Engineer: The target is a SecDF P1 head subdomain domain-containing protein from Bacteroidales.

Target sequence, possibly a single domain: MKLRPVIISILTIPLCGCSSHHKVAGWYPIASDTENTIIGESLVTIKDFEKVVLTTDTFTIDGKTVCQTLIQGKIKADRINDFADATEMMIGQRLGFVFNDSVIMAPQVNARIESGSFQIISPDTTLLRNIYNSINQEIKNN

Starting binder: QTVDFENSDDDAKKEYLIKRLQRFQINDEEEKEKVKKAVEKFFELYREKNGKVDLKELLIEMRMGSINPYELLKKVVKELQ

Predicted complex (target, then binder):
């Protein structure tokens, strides 16, 4: 990865921090463009998550072993139907998980998600651990 | 647990997929049974249509492009019917 800290320290701050809108981590609608533009309000955020588990899958495909780390999550019972209704309305559109204002993944919605269960996938296992820890801190603080 | 999908029999492939998808049904034994039945139906239909079961495309889509892999399996089962 070419790392470029676009925002350096100093800057910061003739603008008060509140002039920047930082999005709460969660699932957001994403445009059908190549830039992963966030185009609306979240369907659910980490404040709506009941539980997350960091886990690893291992399988072999094309003679090659793949080890994939992922987050499995479940939405709080009282928001499951909201998420199901929203994902149904979004079939064919993209829904992205946003963390620290970055789109981590943005798959197309293929079907209504009735269970309130989801996964977060990234090749960056350090990022997944940071996301996992952040979600658990939010759950603990509720 | 590792499964070699090119060299494993269908029972090993089925067991892996059932366990993988059941993890998403946290605290819901009824949904876990629905997962098992959906995987069994997928293997039945896929074998009838193609002669042998090949999970490669499904696993790629579950890994790369789904919010909930069980809902993806349900879509695929409908398409095979």

Analyst: All structures and outcomes here are computed predictions, unconfirmed by experiment.

Engineer: What does the first step, I26L+R63A in the binder, do?

Analyst: It is expected to enhance affinity greatly and becomes the current lead. In helix 3, A63 gives up arginine's packing against target Q68 but keeps its backbone hydrogen bond there and its contact with target F59. Loop residue 26 remains peripheral, while binder V3 and F5 gain packing on target F59 and I61, respectively. Removing a bulky charge may help, though neither mutation is isolated.

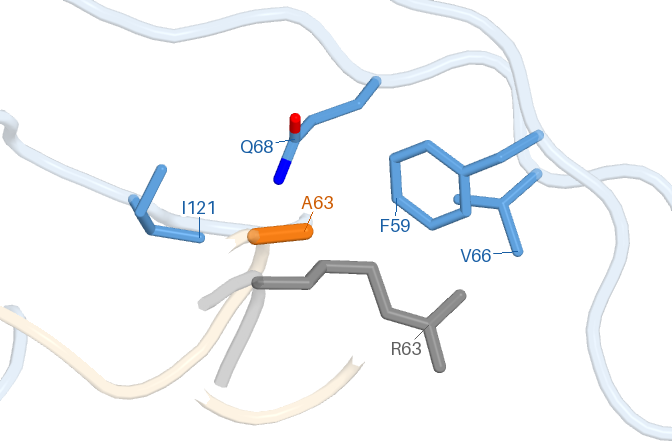
R63A near target F59, V66, Q68 and I121, with the old side chain gray, the new one orange and target residues blue. Here and below, any dashes link polar atoms that lie close in one sampled model; the text follows the consensus of the predictions, so the two can differ.

Engineer: What about F24M+E71D?

Analyst: Predicted affinity is essentially unchanged, so neither is kept. In helix 1, M24 retains target Q72 and F118 as neighbors, trading Q119 for S117. In helix 4, D71 still meets target I113 and adds a hydrogen bond to the target's E114 backbone. Both broadly preserve the original chemistry.

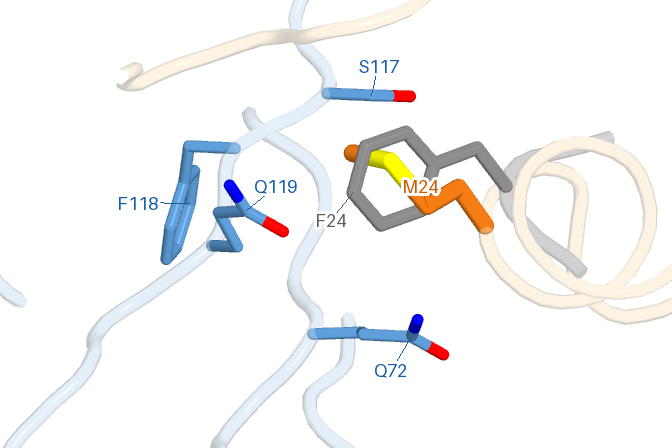
F24M beside target Q72, S117, F118 and Q119.

Engineer: And K36E+G65N?

Analyst: This pair is expected to enhance affinity and joins the current lead. Position 36, in helix 2, has no stable target contact, and loop position 65 only grazes target P107, before and after. Binder R23, Q25 and L26 gain contacts with target Q72, S117 and V53, respectively, but the mutated residues' own contacts don't explain the gain.

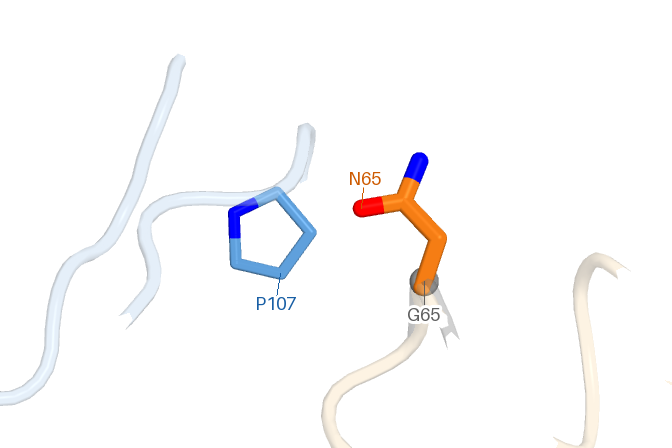
G65N beside target P107.

Engineer: How does Y16K+K75H fare?

Analyst: It is expected to reduce affinity sharply. Y16, in helix 1, hydrogen-bonds to target D57 and rests against target F59; lysine holds neither. In helix 4, H75 keeps target N110 but loses A111. The binder's N-terminal loop also loses packing, suggesting that the tyrosine ring supports this region.

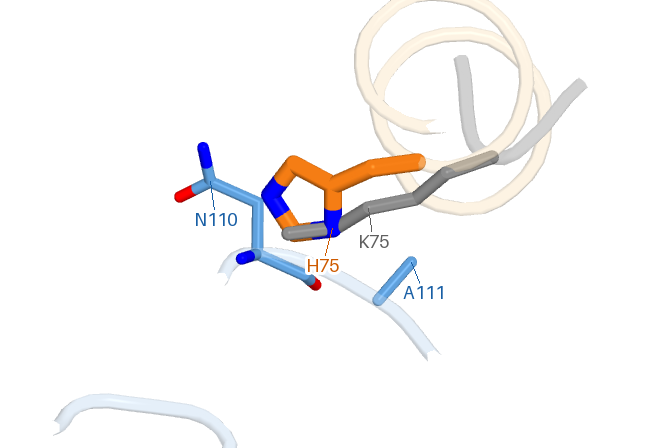
K75H near target N110 and A111.

Engineer: What comes of I60V+L72E?

Analyst: Reduced affinity is expected. V60, in helix 3, still touches target I61, and E72, in helix 4, adds a hydrogen bond to its existing target partner N110. Hydrogen bonds lost elsewhere, to target Q72, S117 and Q119, may outweigh that addition.

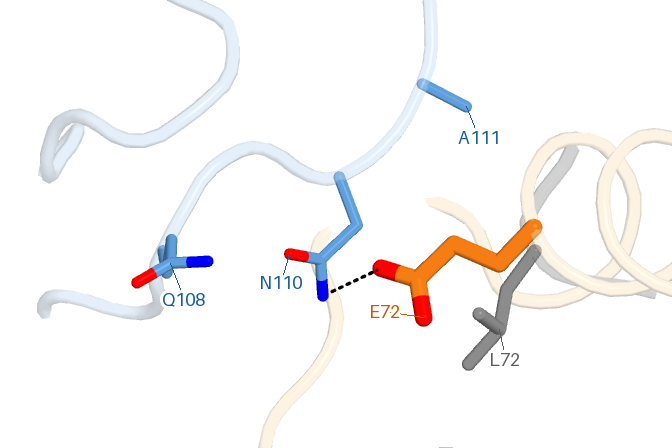
L72E near target Q108, N110 and A111.

Engineer: And N50G+A63L?

Analyst: That is expected to reduce affinity. Loop position 50 stays off the interface, and L63 reproduces alanine's contacts with target F59 and Q68. Binder R23, Q25 and L26 each lose a contact, perhaps because the extra bulk shifts the fit.

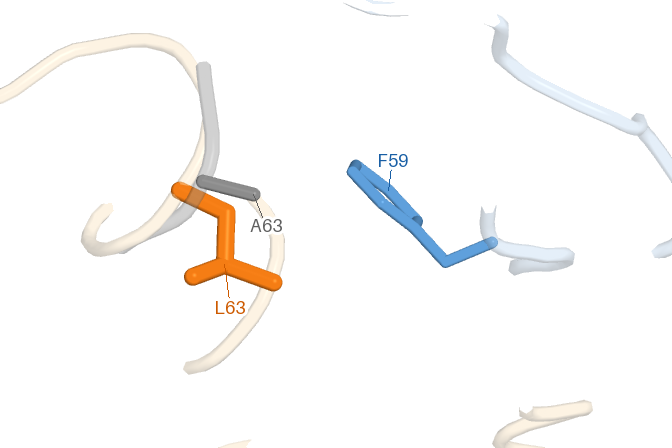
A63L beside target F59.

Engineer: What happens with R20L+I67D?

Analyst: Affinity is expected to fall steeply, and no reliable bound arrangement emerges. In the current lead, R20 of helix 1 forms a salt bridge with target D57 and hydrogen bonds with target Q68 and Q119. Loop residue I67 nestles among target W27, L95, P107, I113 and F118. Losing arginine's polar network or placing a charge in that hydrophobic pocket could each be costly.

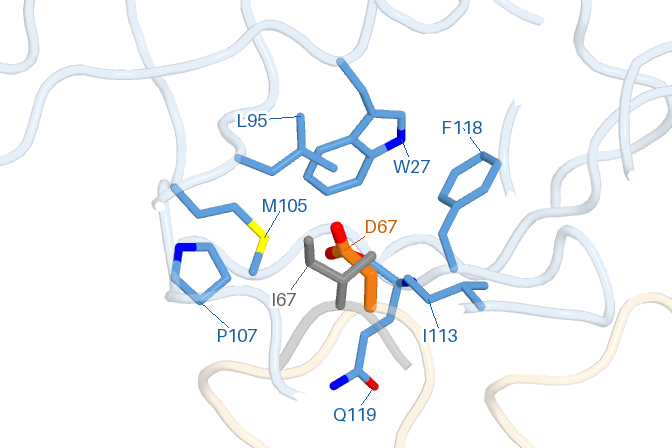
I67D overlaid on the earlier pose, among target W27, L95, P107, I113 and F118.

Engineer: How about M64W+I67V?

Analyst: The prediction is reduced affinity. W64, in helix 3, extends its contacts from target F59 to V66 and I121. V67 keeps the backbone pairing with target Q119 but no longer reaches target F118, so valine may underfill the pocket.

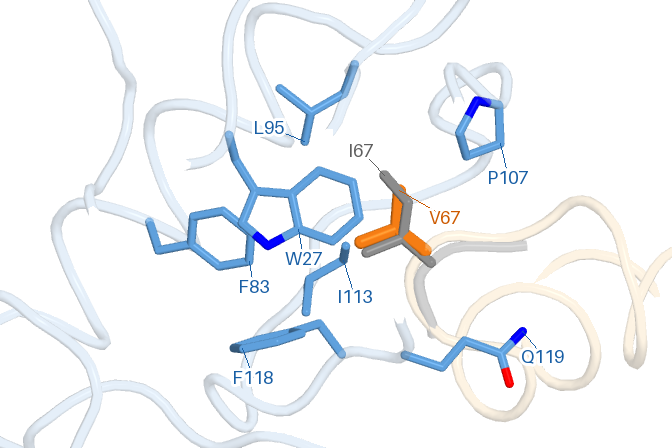
I67V among target W27, L95, P107, I113 and F118.

Engineer: What does V3T+D4S do?

Analyst: It is expected to reduce affinity greatly. In the N-terminal loop, V3 pairs its backbone with target T60, and D4 lies against that same residue. Neither replacement holds on, and binder T2 and F5 leave target F59. Even backbone bonding may depend on side chains, with valine favoring an extended shape.

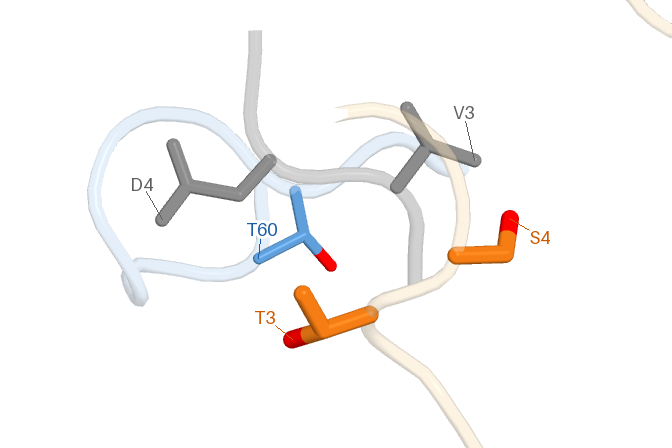
V3T+D4S beside target T60.

Engineer: And V3F+A63H?

Analyst: Affinity is expected to drop. F3 preserves the backbone bond to target T60, and H63 the contacts with target F59 and Q68. The cost may be indirect, since binder R20, R23 and Q25 each lose a hydrogen bond.

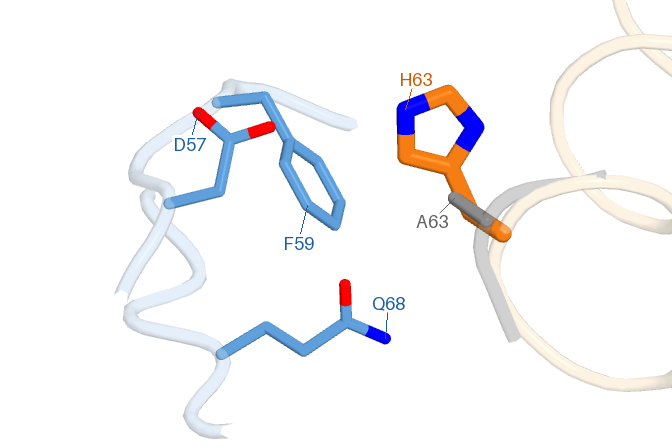
A63H near target D57, F59 and Q68.

Engineer: Where does E6D+K56Q land?

Analyst: A large reduction in affinity is expected. Neutral Q56, in helix 3, cannot keep lysine's salt bridge to target D62. Loop residue D6 gains hydrogen bonds to the target backbone at D62 and G63, but remains a negative charge near that aspartate. The repulsion plausibly matters more without lysine.

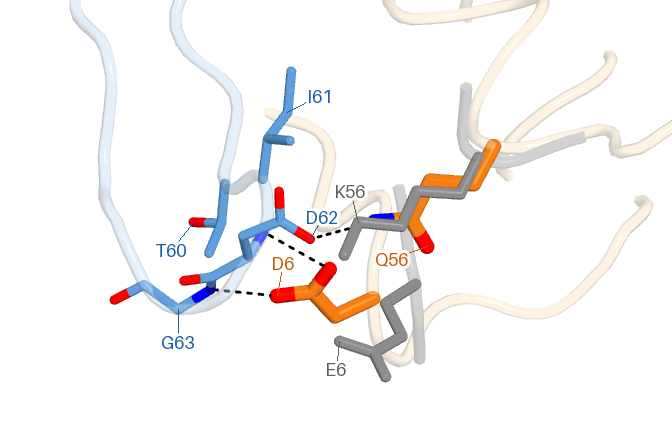
E6D+K56Q near target T60, I61, D62 and G63.

Engineer: What about F5N+F24A?

Analyst: Together they are expected to reduce affinity. N5 loses phenylalanine's packing on target F59 and I61 and its backbone pairing with target T60. A24 gives up packing across target S117, F118 and Q119, making only a backbone hydrogen bond to S117. Both rings probably supply useful surface coverage.

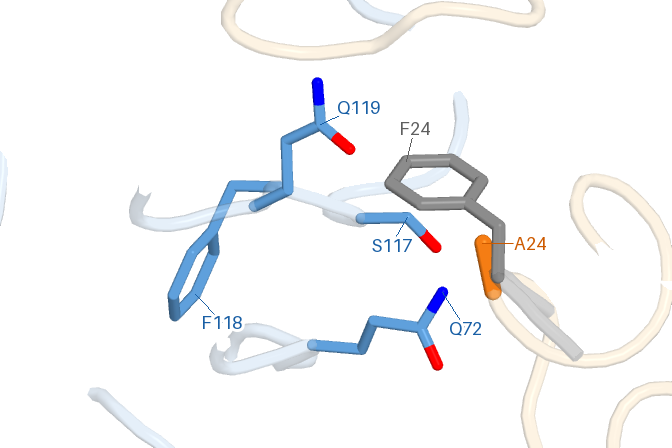
F24A beside target Q72, S117, F118 and Q119.

Engineer: And the step with D4H+M62H?

Analyst: It is expected to reduce affinity substantially. H4 lets go of target T60. In helix 3, H62 loses methionine's backbone hydrogen bond to target Q119 and merely brushes target N110. Binder M64 now bonds to Q119, suggesting a shifted helix.

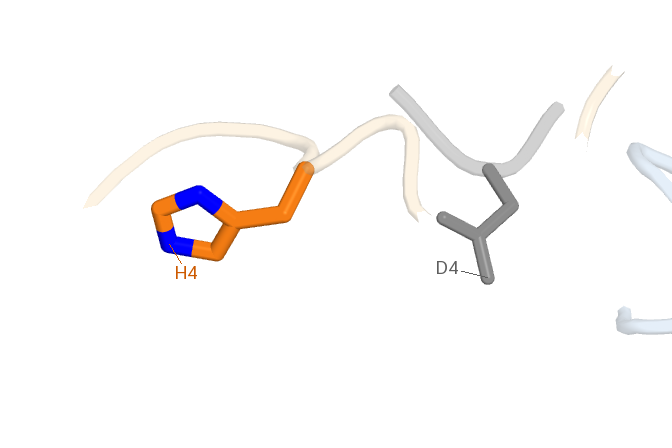
D4H with the old binder overlaid on the new pose and no target residue close enough to draw.

Engineer: How does F24Y+L26Q compare?

Analyst: Lower affinity is expected. Y24 retains the ring's packing and adds hydrogen bonds to target S117 and Q119, but Q26 loses leucine's packing on target K51, V53 and Q72. The new bonds may not repay the lost hydrophobic contact.

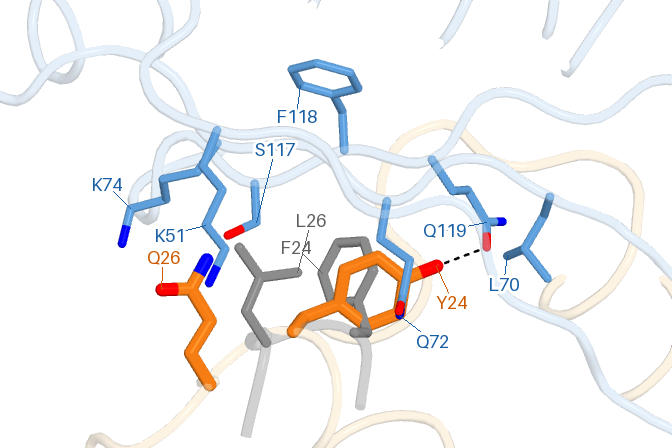
F24Y+L26Q near target K51, Q72, S117, F118 and Q119.

Engineer: What follows from R20L+A63Y?

Analyst: The pair is expected to reduce affinity sharply. L20 only skims target D57, losing arginine's salt bridge and hydrogen bonds. Y63 adds a hydrogen bond to that aspartate, apparently a poor substitute, and the binder's N-terminal loop loses packing.

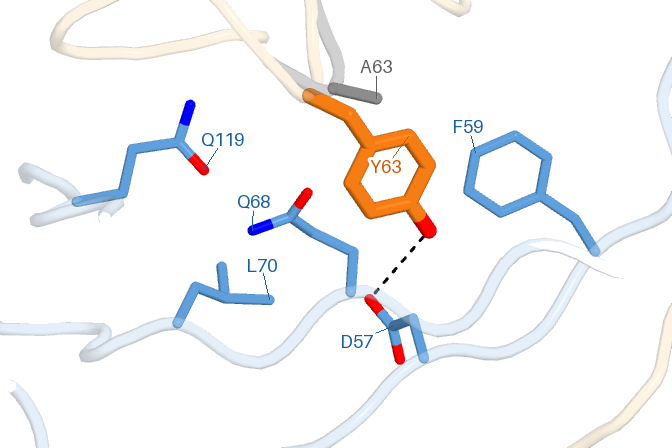
A63Y near target D57, F59 and Q68.

Engineer: And R20M+P69S?

Analyst: Predicted affinity is greatly reduced, and the binder's placement is too uncertain to assign contacts. Methionine is long but lacks arginine's charge for target D57. Serine replaces a proline that rests on target Q119 and may steady the start of helix 4.

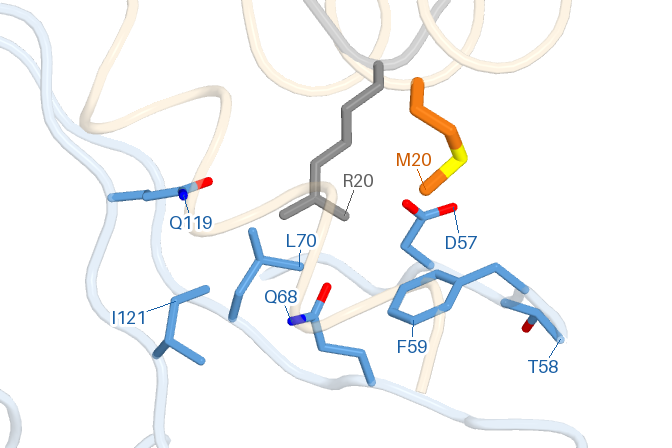
R20M overlaid on the earlier pose, near target D57, Q68 and Q119.

Engineer: What does R20S+I60W bring?

Analyst: It is expected to reduce affinity markedly. S20 makes no lasting contact, while W60 moves from target I61 to F59 and V66. Binder T2 and D4 lose packing. Every R20 replacement accompanies a large predicted loss, which implicates arginine, although each comes with another mutation.

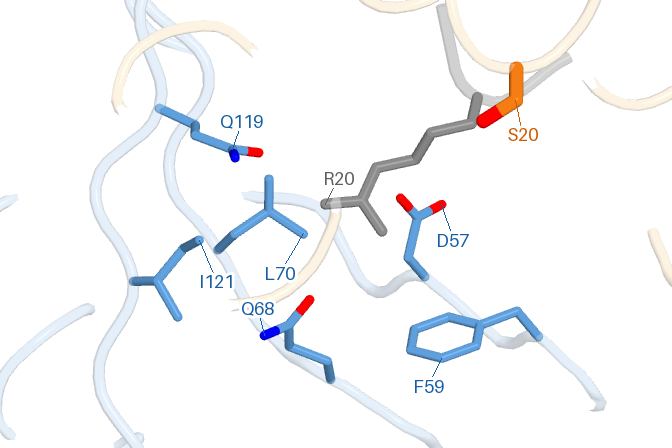
R20S near target D57, Q68 and Q119.

Engineer: How about F5M+M62S?

Analyst: A steep reduction in affinity is expected. M5 keeps target F59 and T60 but loses I61, and S62 retains the backbone bond to target Q119. Binder R20 and R23 each lose a hydrogen bond. These modest changes don't fully explain so large an effect.

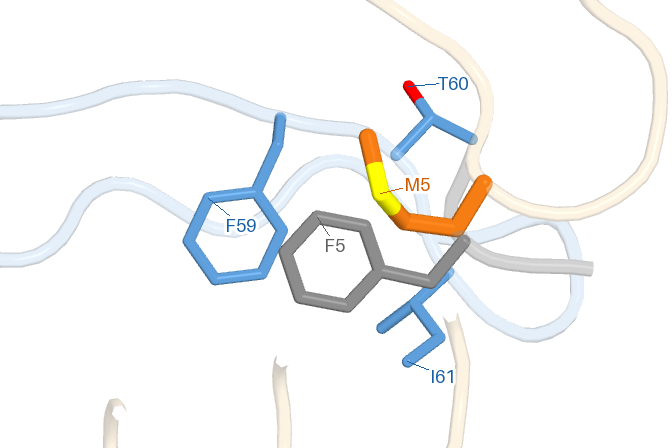
F5M beside target F59, T60 and I61.

Engineer: Which design is best overall?

Analyst: The one from step three, carrying I26L+K36E+R63A+G65N, which together are expected to enhance affinity greatly over the start.

Its sequence: QTVDFENSDDDAKKEYLIKRLQRFQLNDEEEKEKVEKAVEKFFELYREKNGKVDLKELLIEMAMNSINPYELLKKVVKELQ

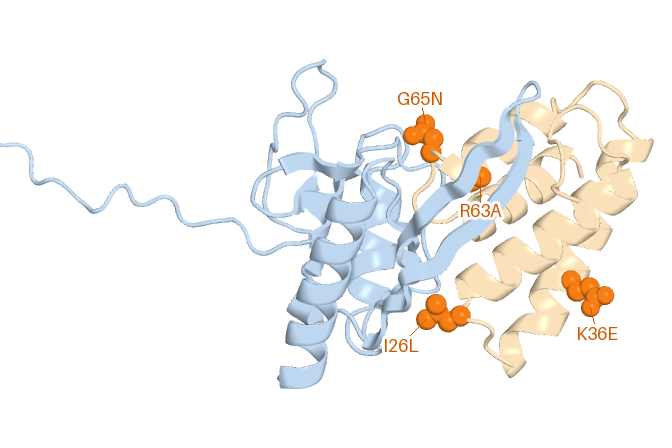
The final complex, with the target pale blue, the binder pale orange and side chains that differ from the start as orange spheres.

Engineer: What does this target want from a binder?

Analyst: Because mutations come in pairs, individual preferences are inferred. The predictions favor arginine at binder position 20 for target D57, Q68 and Q119, lysine at 56 for target D62, and isoleucine at 67 for the pocket around target W27 and F118. Around target F59, they favor aromatic binder residues F5 and Y16, a small A63, and an N-terminal loop that pairs with target T60. Binder position 24 suits a sizable hydrophobic side chain, phenylalanine or methionine, and 26 suits leucine.

They disfavor neutralizing binder R20 or K56, shrinking or charging I67, enlarging A63, replacing M62, and disturbing positions 3 to 5. Added hydrogen bonds do not appear to make up for lost salt bridges or hydrophobic packing.